Biochemist: What is the starting design, and how does it sit? The target is a bacterial PurE domain-containing protein, and the binder a 66-residue helical miniprotein.

Target: MDIHELLLKVKNNEIDLSEAEKTLKKLPYEDLGFAKLDHHRMLRSGFGEVVYCSGKSTEHLVKIFQSFNEKNINIMGTRASKEQYEAINALMPEAEYDEMSRIVKIMRNVPEQTGLIAVCTGGTSDIAVAEEAAQTAEFFGSRVMRVYDVGVAGIHRLLSKIEDINKANCIVAVAGMEGALPGVIAGMSHKPVIAVPTSIGYGANFNGLSSLLTMLNSCAEGIAVVNIDNGFGAGYMSTQINRLAVQ

Starting binder: DEERKERLFAAIDAYAEQAERLAGSPDFTEEDLAENLAAFGEFAKGNEELEERLKEVEERLYAAMQ

Predicted complex (target, then binder):
Amino acid sequence: MDIHELLLKVKNNEIDLSEAEKTLKKLPYEDLGFAKLDHHRMLRSGFGEVVYCSGKSTEHLVKIFQSFNEKNINIMGTRASKEQYEAINALMPEAEYDEMSRIVKIMRNVPEQTGLIAVCTGGTSDIAVAEEAAQTAEFFGSRVMRVYDVGVAGIHRLLSKIEDINKANCIVAVAGMEGALPGVIAGMSHKPVIAVPTSIGYGANFNGLSSLLTMLNSCAEGIAVVNIDNGFGAGYMSTQINRLAVQ
Amino acid sequence: DEERKERLFAAIDAYAEQAERLAGSPDFTEEDLAENLAAFGEFAKGNEELEERLKEVEERLYAAMQ
């Protein structure tokens, strides 16, 4: 039985939550979180549409946005260039763009924000990826607390906020270079940690590979690692966890 | 309580390893290090093993910053 059929049966009162939970526990699980990404289409329902903008021509991207805009729904584009935003804005002037996170949005209504997700960065160079995660989580209805620039030089700032961070249902830790931030957070919190390696870094980071390998080799329980620079995936997955905690 | 102790050991060690690699960077000063170690010290207070580990880490990191 696939996930869609299972959810329809719960929606139609054909099975109860206990039966659905037993079925879900039998589903395959992957430590890298990729299998969970295969299920995320159902969690997007009711919040709008997401468009991956990188690599699309401005003509095609504008047509995609126009099509969704005619449905009068929220639209979020990820990895958008300023040129892509300008083309969208020329025809849909309500579009907003955050150049740092490369997110373009058309918001018809702001969803109610529930729960809490903490998004932390090691350095200021990680903020672009962190904002992608934070704005993704907010787009899907999660309340976000931002705790930026709490890496090696400023770990005292993380520690000073740890009680507030521990109010979150999930913590997203974005770090380049050494990738130790998730491990520090996991030592200071019992909450699930989603680690996001970034490609930005000094020395032998190899487009984020060094950070990814460091995070994967971290032995702290309660850490899951998403792919390099994947702020969207972290924002989405942390929302999945947050929704479970608030239900 | 032993689980919390082990996690804090791991957090201190993760910090120390990263801080050692950044020793000598103009963005990471001895003042930053002192403040960070004091912050960890508040969480280690009252546990001899954790306090000893922090002392070892302090010595290691100050040496690396020379």
């Amino acid at each position: 039985m696939d996930i869609h059929e299972l959810l329809l049966k719960v929606k139609n009162n054909e099975i109860d939550l206990s039966e659905a939970e037993k079925t879900l526990k039998k589903l395959p699980y992957e430590d890298l979180g990729f299998a969970k990404l295969d299920h995320h289409r159902m969690l997007r329902s009711g919040f709008g549409e997401v468009v991956y903008c990188s690599g699309k021509s401005t003509e095609h991207l504008v047509k995609i946005f126009q099509s969704f805009n005619e449905k009068n729904i929220n639209i979020m584009g990820t990895r958008a260039s300023k040129e892509q935003y300008e083309a969208i804005n020329a025809l849909m002037p309500e579009a907003e763009y955050d150049e740092m996170s490369r997110i373009v949005k058309i918001m018809r209504n702001v969803p109610e924000q529930t729960g809490l997700i903490a998004v932390c960065t090691g350095g200021t160079s990680d903020i672009a990826v962190a904002e992608e995660a934070a704005q993704t989580a907010e787009f899907f209805g999660s309340r976000v607390m931002r705790v930026y620039d709490v890496g090696v030089a400023g770990i005292h700032r993380l520690l000073s906020k740890i009680e507030d961070i521990n109010k979150a249902n999930c913590i997203v830790a974005v770090a380049g270079m050494e990738g130790a931030l998730p491990g520090v957070i996991a030592g200071m919190s019992h909450k699930p940690v989603i680690a996001v390696p970034t490609s930005i870094g000094y020395g032998a980071n190899f487009n984020g590979l060094s950070s990814l390998l460091t995070m994967l080799n971290s032995c702290a329980e309660g850490i899951a690692v998403v792919n390099i620079d994947n702020g969207f995936g972290a924002g989405y997955m942390s929302t999945q966890i947050n929704r479970l905690a608030v239900q | 309580d032993e689980e919390r102790k082990e996690r804090l050991f791991a957090a201190i060690d993760a910090y120390a390893e990263q801080a050692e690699r950044l020793a000598g960077s103009p963005d990471f000063t001895e003042e930053d290090l002192a403040e960070n170690l004091a912050a960890f010290g508040e969480f280690a207070k009252g546990n001899e093993e954790l306090e000893e580990r922090l002392k070892e880490v302090e010595e290691r990191l100050y040496a690396a910053m020379q």

Structural biologist: Its first two helices and their connecting loop cover a largely hydrophobic patch that includes the target's Val152, Ile155, Leu159, Val184 and Met188. Three-digit residue numbers always belong to the target. Every structure and outcome here is a computer prediction, not a measurement.

Biochemist: Is Ala11→Pro with Gln18→Phe harmful or helpful to the complex?

Structural biologist: Very harmful, by prediction. Ala11 nestles against Val184, Gly187 and Met188, and Gln18 against Val152, Glu178 and Ala180, but the variant has no reliable placement. Proline may distort helix 1, and phenylalanine may crowd its site.

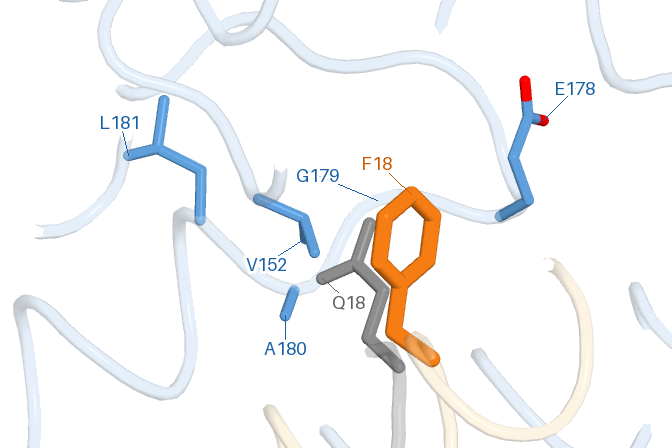
Gln18→Phe near Val152, Glu178 and Ala180, with the old side chain gray, the new one orange and target residues blue. Here and below, any dashes link polar atoms that lie close in one sampled model; a bond that most other predictions lack is treated as absent in the text.

Biochemist: Phe9→Leu with Leu22→Asp: good idea or bad idea for binding?

Structural biologist: Good idea; predicted affinity rises, and this becomes the incumbent. Position 9 has no lasting target contact either way. Asp22 keeps leucine's contact with Val152 but brings a like charge near Glu178, so these contacts don't explain the gain. Gln18 now also hydrogen-bonds to the backbone of Met177, Gly179 and Ala180, which may contribute.

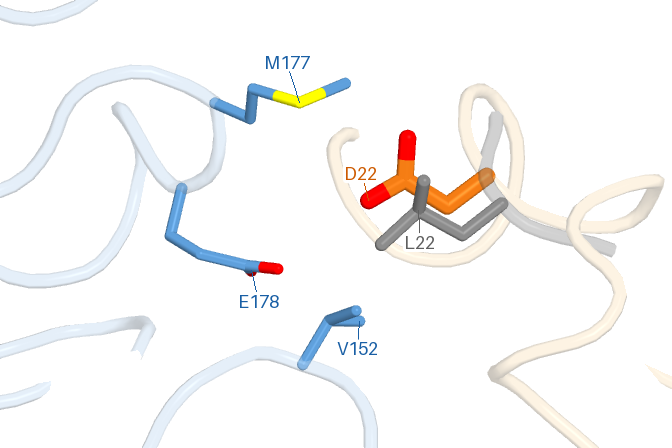
Leu22→Asp beside Val152, Met177 and Glu178.

Biochemist: Suppose Glu35→Gln and Phe40→Arg were present. Would the binder be poorer?

Structural biologist: Yes, far poorer in the model, with no dependable docking. Glu35 lies against His156, and Phe40 against Leu159. A charge beside that leucine is the likelier problem.

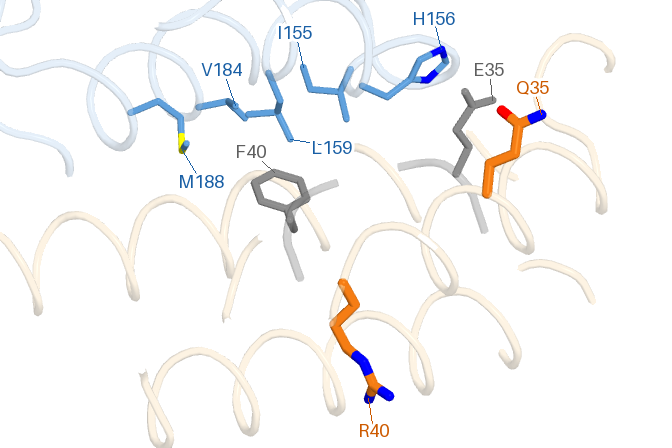
Phe40→Arg and Glu35→Gln, overlaid on the earlier pose, near His156, Leu159 and Met188.

Biochemist: Is Leu8→Ala with Ala11→Ser expected to keep, gain or lose binding?

Structural biologist: Likely to lose it. Leu8 rests on Met188, whereas alanine only grazes Gly187. Ser11 keeps alanine's contacts and adds a hydrogen bond to Val184's backbone. Phe40 picks up Ile155 and Met188, while Phe43 leaves Leu159 and Ile162. The new bond apparently cannot offset the disturbed hydrophobic packing.

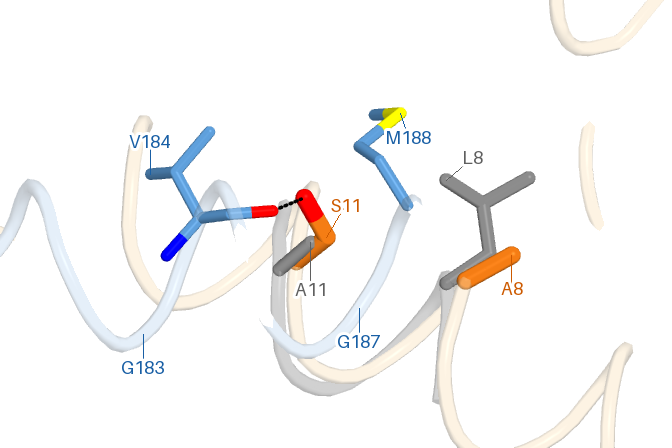
Ala11→Ser and Leu8→Ala beside Val184, Gly187 and Met188.

Biochemist: Do Glu3→Arg and Asn36→Lys help or harm the complex?

Structural biologist: They are predicted to harm it badly, leaving its arrangement uncertain. Glu3 only brushes His190, but Asn36 hydrogen-bonds to the backbone of Val152, Ala153, Ile155 and His156, and to the histidine's side chain. Its short amide both donates and accepts, which lysine cannot mimic.

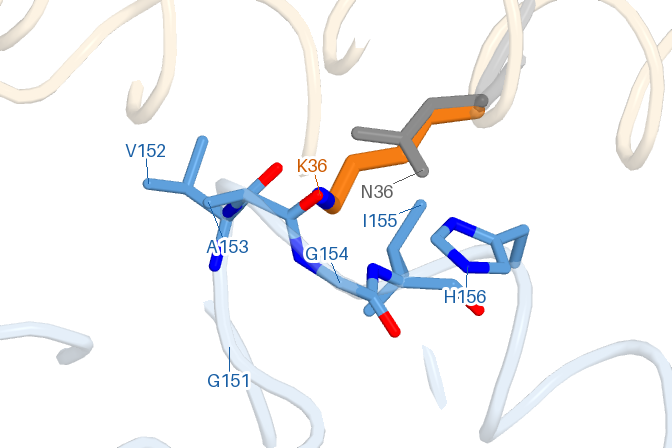
Asn36→Lys, overlaid on the earlier pose, near Val152, Ala153, Ile155 and His156.

Biochemist: Glu35→Lys with Phe40→Tyr: good or bad idea?

Structural biologist: Bad idea; modelled binding drops sharply. Position 35 still meets His156 and position 40 still meets Leu159, so the contacts don't explain it. The reversed charge or a hydroxyl in hydrophobic surroundings could be responsible.

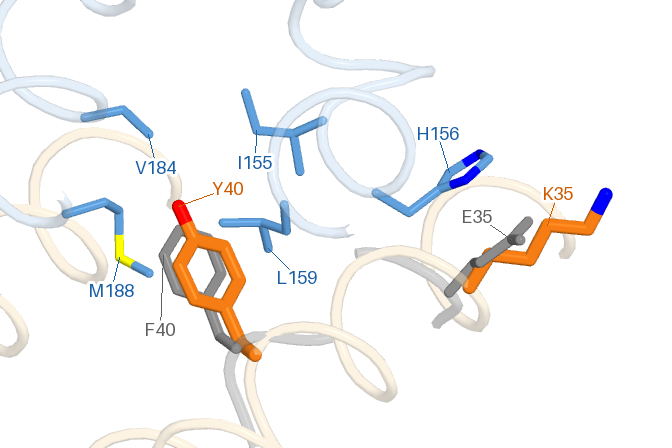
Phe40→Tyr and Glu35→Lys near Ile155, His156 and Leu159.

Biochemist: With Ala11→Tyr and Gln18→Arg, would the binder be poorer?

Structural biologist: Yes, much poorer by prediction, and no clear binding mode emerges. Tyrosine probably overfills alanine's niche against Gly187, and arginine may be too long to reproduce Gln18's backbone hydrogen bonds.

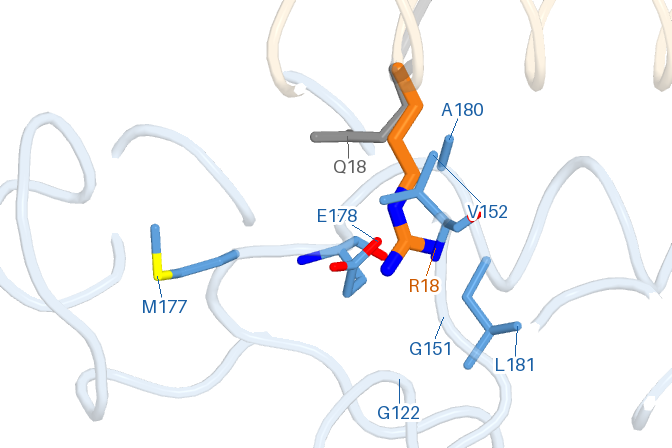
Gln18→Arg, overlaid on the earlier pose, near Val152, Met177, Glu178 and Ala180.

Biochemist: Should Asp32→Pro with Ala39→Tyr keep, gain or lose binding?

Structural biologist: It is expected to lose a great deal, and its position is unresolved. Asp32 touches Ala153, while Ala39 fits against His156 and Leu159. Proline could upset helix 2, and tyrosine may prop the surfaces apart.

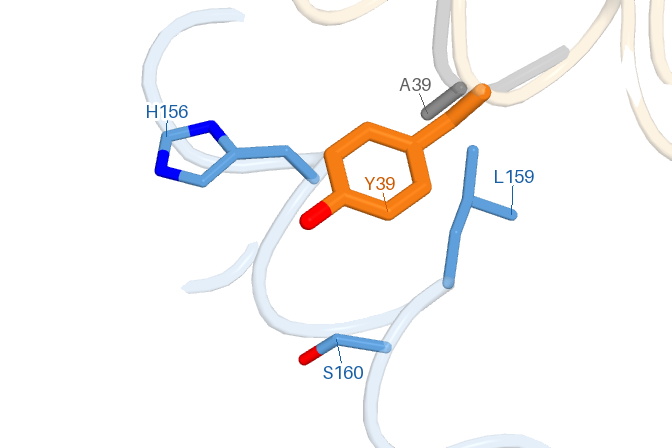
Ala39→Tyr beside His156, Leu159 and Ser160.

Biochemist: Is Asn36→Ser with Ala39→Leu harmful or helpful?

Structural biologist: Strongly harmful, as computed. Ser36 loses asparagine's hydrogen bonds and only skims the target, and Tyr15 loses its bond to Val152's backbone. Leu39 meets the same partners as alanine. Serine seems too short to anchor this loop, though leucine's bulk may contribute.

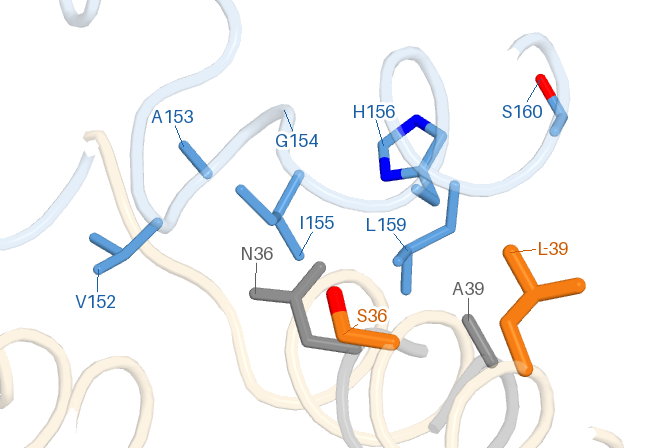
Asn36→Ser and Ala39→Leu near Val152, Ile155, His156 and Leu159.

Biochemist: Is Tyr15→Leu with Asp32→Ser a good idea or a bad one?

Structural biologist: Bad; predicted binding falls steeply, without a trustworthy complex. Tyr15 lies on Val152 and Ile155 and hydrogen-bonds to Val152's backbone, which leucine's side chain cannot do. Replacing Asp32 beside Ala153 may also matter.

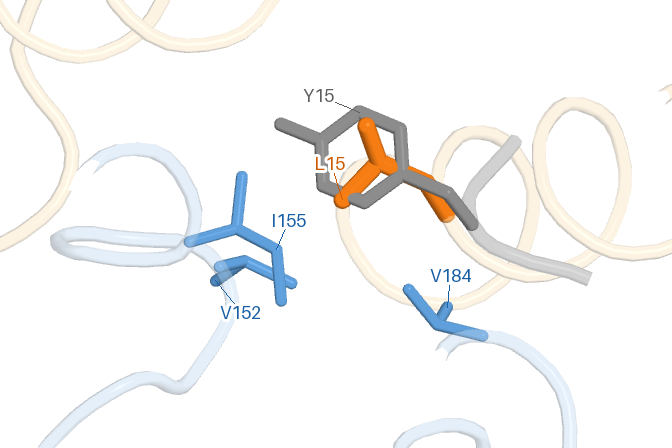
Tyr15→Leu beside Val152, Ile155 and Val184.

Biochemist: Suppose we had Phe28→Tyr and Glu35→Val. A poorer binder?

Structural biologist: Yes, poorer in the model. Tyr28, in the binder's loop, still covers Val152 and Ala153, and Val35 still meets His156. But Tyr15's backbone bond goes, Asp22 leaves Val152, and Asp32 leaves Ala153. The added hydroxyl, or valine's low helix propensity, may loosen this end.

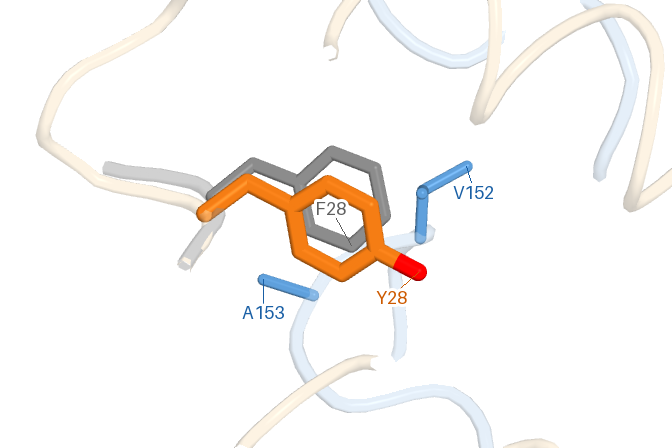
Phe28→Tyr beside Val152 and Ala153.

Biochemist: What is expected of Arg7→Leu with Gln18→Val: keep, gain or lose?

Structural biologist: A large predicted loss. Leu7 still touches Gly187 and His190, but lacks arginine's bonds to the backbone of Ala186 and Ser189. Val18 likewise packs without glutamine's backbone bonds. New hydrogen bonds from Arg21 to Glu178's backbone and from Glu35 to His156 apparently don't compensate.

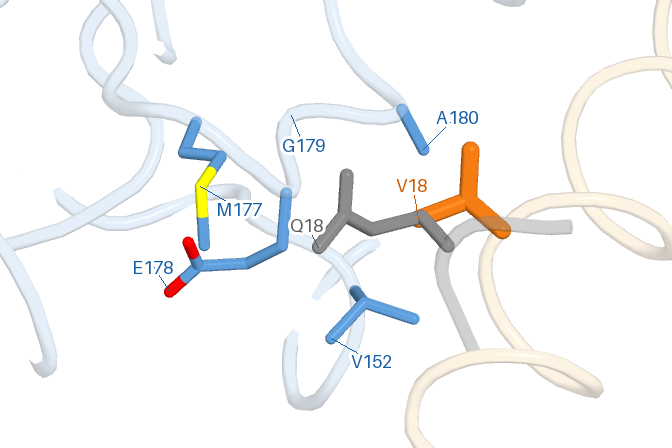
Gln18→Val near Val152, Met177, Glu178, Gly179 and Ala180.

Biochemist: Are Glu35→Leu and Met65→Arg harmful or helpful?

Structural biologist: Helpful, by prediction, and both join the earlier Leu9 and Asp22 in the new incumbent. Leu35 lies against His156 as glutamate did, perhaps giving the ring a better nonpolar partner while suiting the helix. Position 65, in helix 3, makes no persistent target contact either way, but an indirect contribution remains possible.

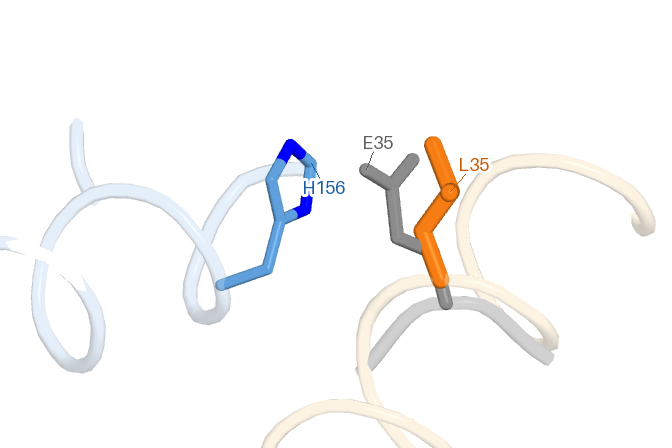
Glu35→Leu beside His156.

Biochemist: Tyr15→Leu with Ala19→Leu: good or bad for binding?

Structural biologist: Bad; computed affinity plunges, and the docking is uncertain. Ala19 only just reaches Val152, and leucine might crowd it. Both variants with Leu15 fare very poorly, which suggests that tyrosine's ring and hydroxyl matter.

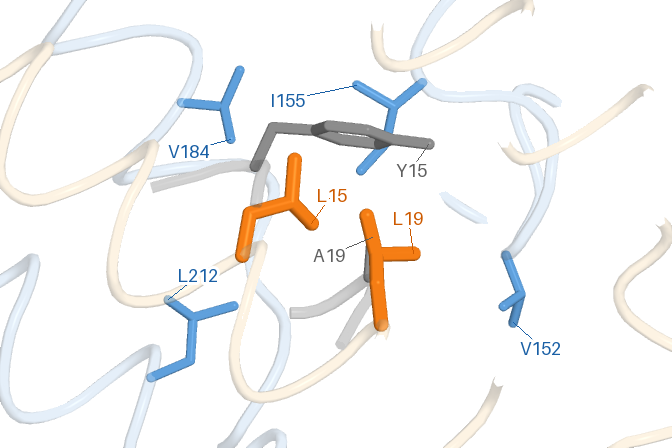
Tyr15→Leu and Ala19→Leu near Val152, Ile155 and Val184.

Biochemist: Would Arg7→Asn and Asp22→Glu make it a poorer binder?

Structural biologist: No, it is predicted to be about as good, and the incumbent stays. Asn7 keeps Gly187 but gives up His190 and the bond to Ser189's backbone. Glu22 still touches Val152, without the close like-charge approach to Glu178, while Gln18 loses its bond to Met177. Either these contacts matter little or the effects cancel.

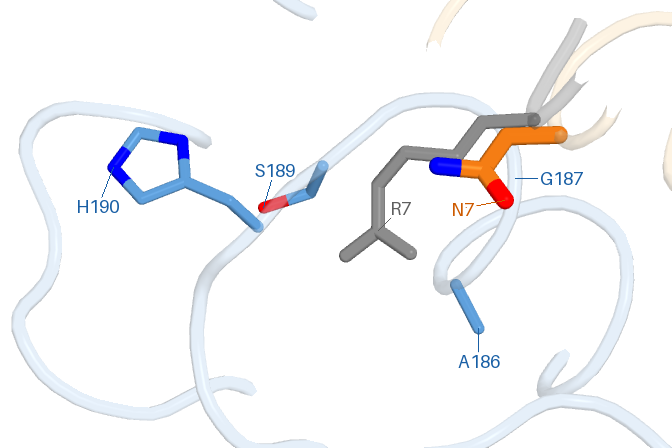
Arg7→Asn near Ala186, Gly187, Ser189 and His190.

Biochemist: Is Phe40→Tyr with Phe43→Leu likely to keep, gain or lose binding?

Structural biologist: Likely to lose much of it; the model cannot place it with assurance. Phe43 spans Leu159, Ile162 and Met188, which leucine may cover less well. Tyr40 again accompanies a large loss, so its hydroxyl may be unwelcome beside Leu159.

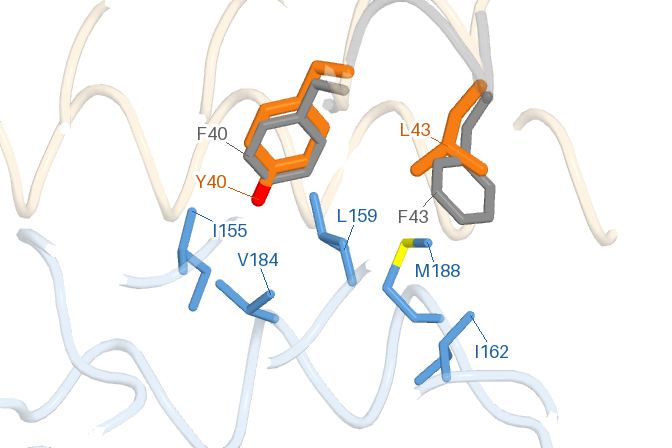
Phe43→Leu and Phe40→Tyr, overlaid on the earlier pose, near Leu159, Ile162 and Met188.

Biochemist: Do Leu35→Ala and Phe43→Glu harm or help?

Structural biologist: They harm predicted binding. Ala35 still touches His156, but Glu43 retains only Met188, abandoning Leu159 and Ile162. A carboxylate is probably a poor substitute for a ring on this oily surface.

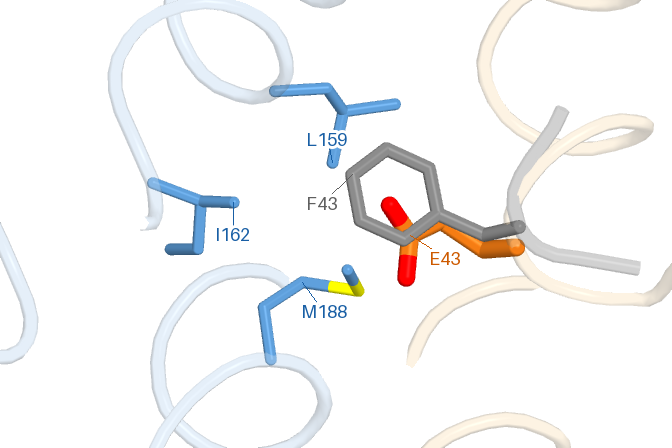
Phe43→Glu near Leu159, Ile162 and Met188.

Biochemist: Ala11→Glu with Phe43→Ala: good idea or bad?

Structural biologist: Bad; modelled binding drops heavily, with no convincing fit. Glutamate would push a charge into alanine's snug site by Val184 and Met188, while Ala43 would probably leave Leu159 and Ile162 uncovered.

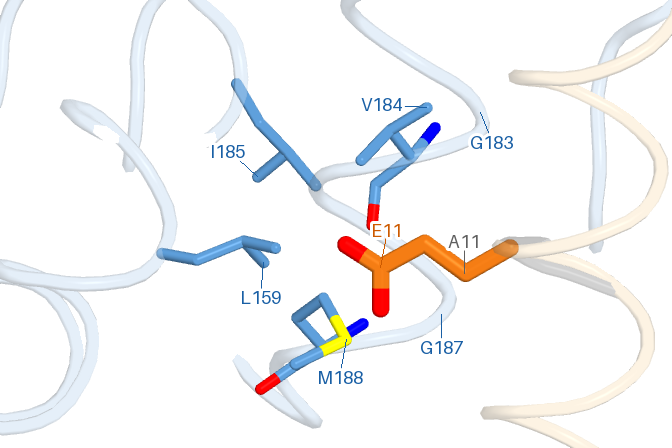
Ala11→Glu, overlaid on the earlier pose, near Val184, Gly187 and Met188.

Biochemist: Which design is best overall?

Structural biologist: The one carrying Phe9→Leu, Leu22→Asp, Glu35→Leu and Met65→Arg. It is predicted to bind far better than the start, with a confidently modelled interface.

Final binder: DEERKERLLAAIDAYAEQAERDAGSPDFTEEDLALNLAAFGEFAKGNEELEERLKEVEERLYAARQ

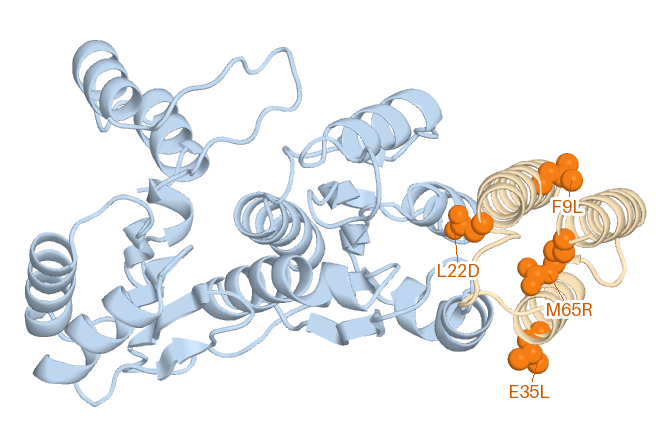
The whole final complex, with the target pale blue, the binder pale orange and side chains that differ from the start as orange spheres.

Biochemist: So what does this target want from a binder?

Structural biologist: Changes come in pairs, so each position's role is inferred. The predictions favor hydrogen bonds to the target's exposed backbone: Asn36 along Val152 to His156, Tyr15 at Val152, and Gln18 around Met177. They favor nonpolar cover from Leu8, Phe40 and Phe43 over Leu159, Ile162 and Met188, and from Phe28 over Val152 and Ala153, with small alanines at 11 and 39 where the surfaces come close. At the edges, leucine at 35 and an acidic residue at 22 sit well, and Arg7 appears replaceable in at least one pairing.

They disfavor proline in the contacting helices, bulk at 11 or 39, charge at 11, 40 or 43, added hydroxyls at 28 or 40, and giving up the hydrogen-bonding side chains at 15, 18 and 36.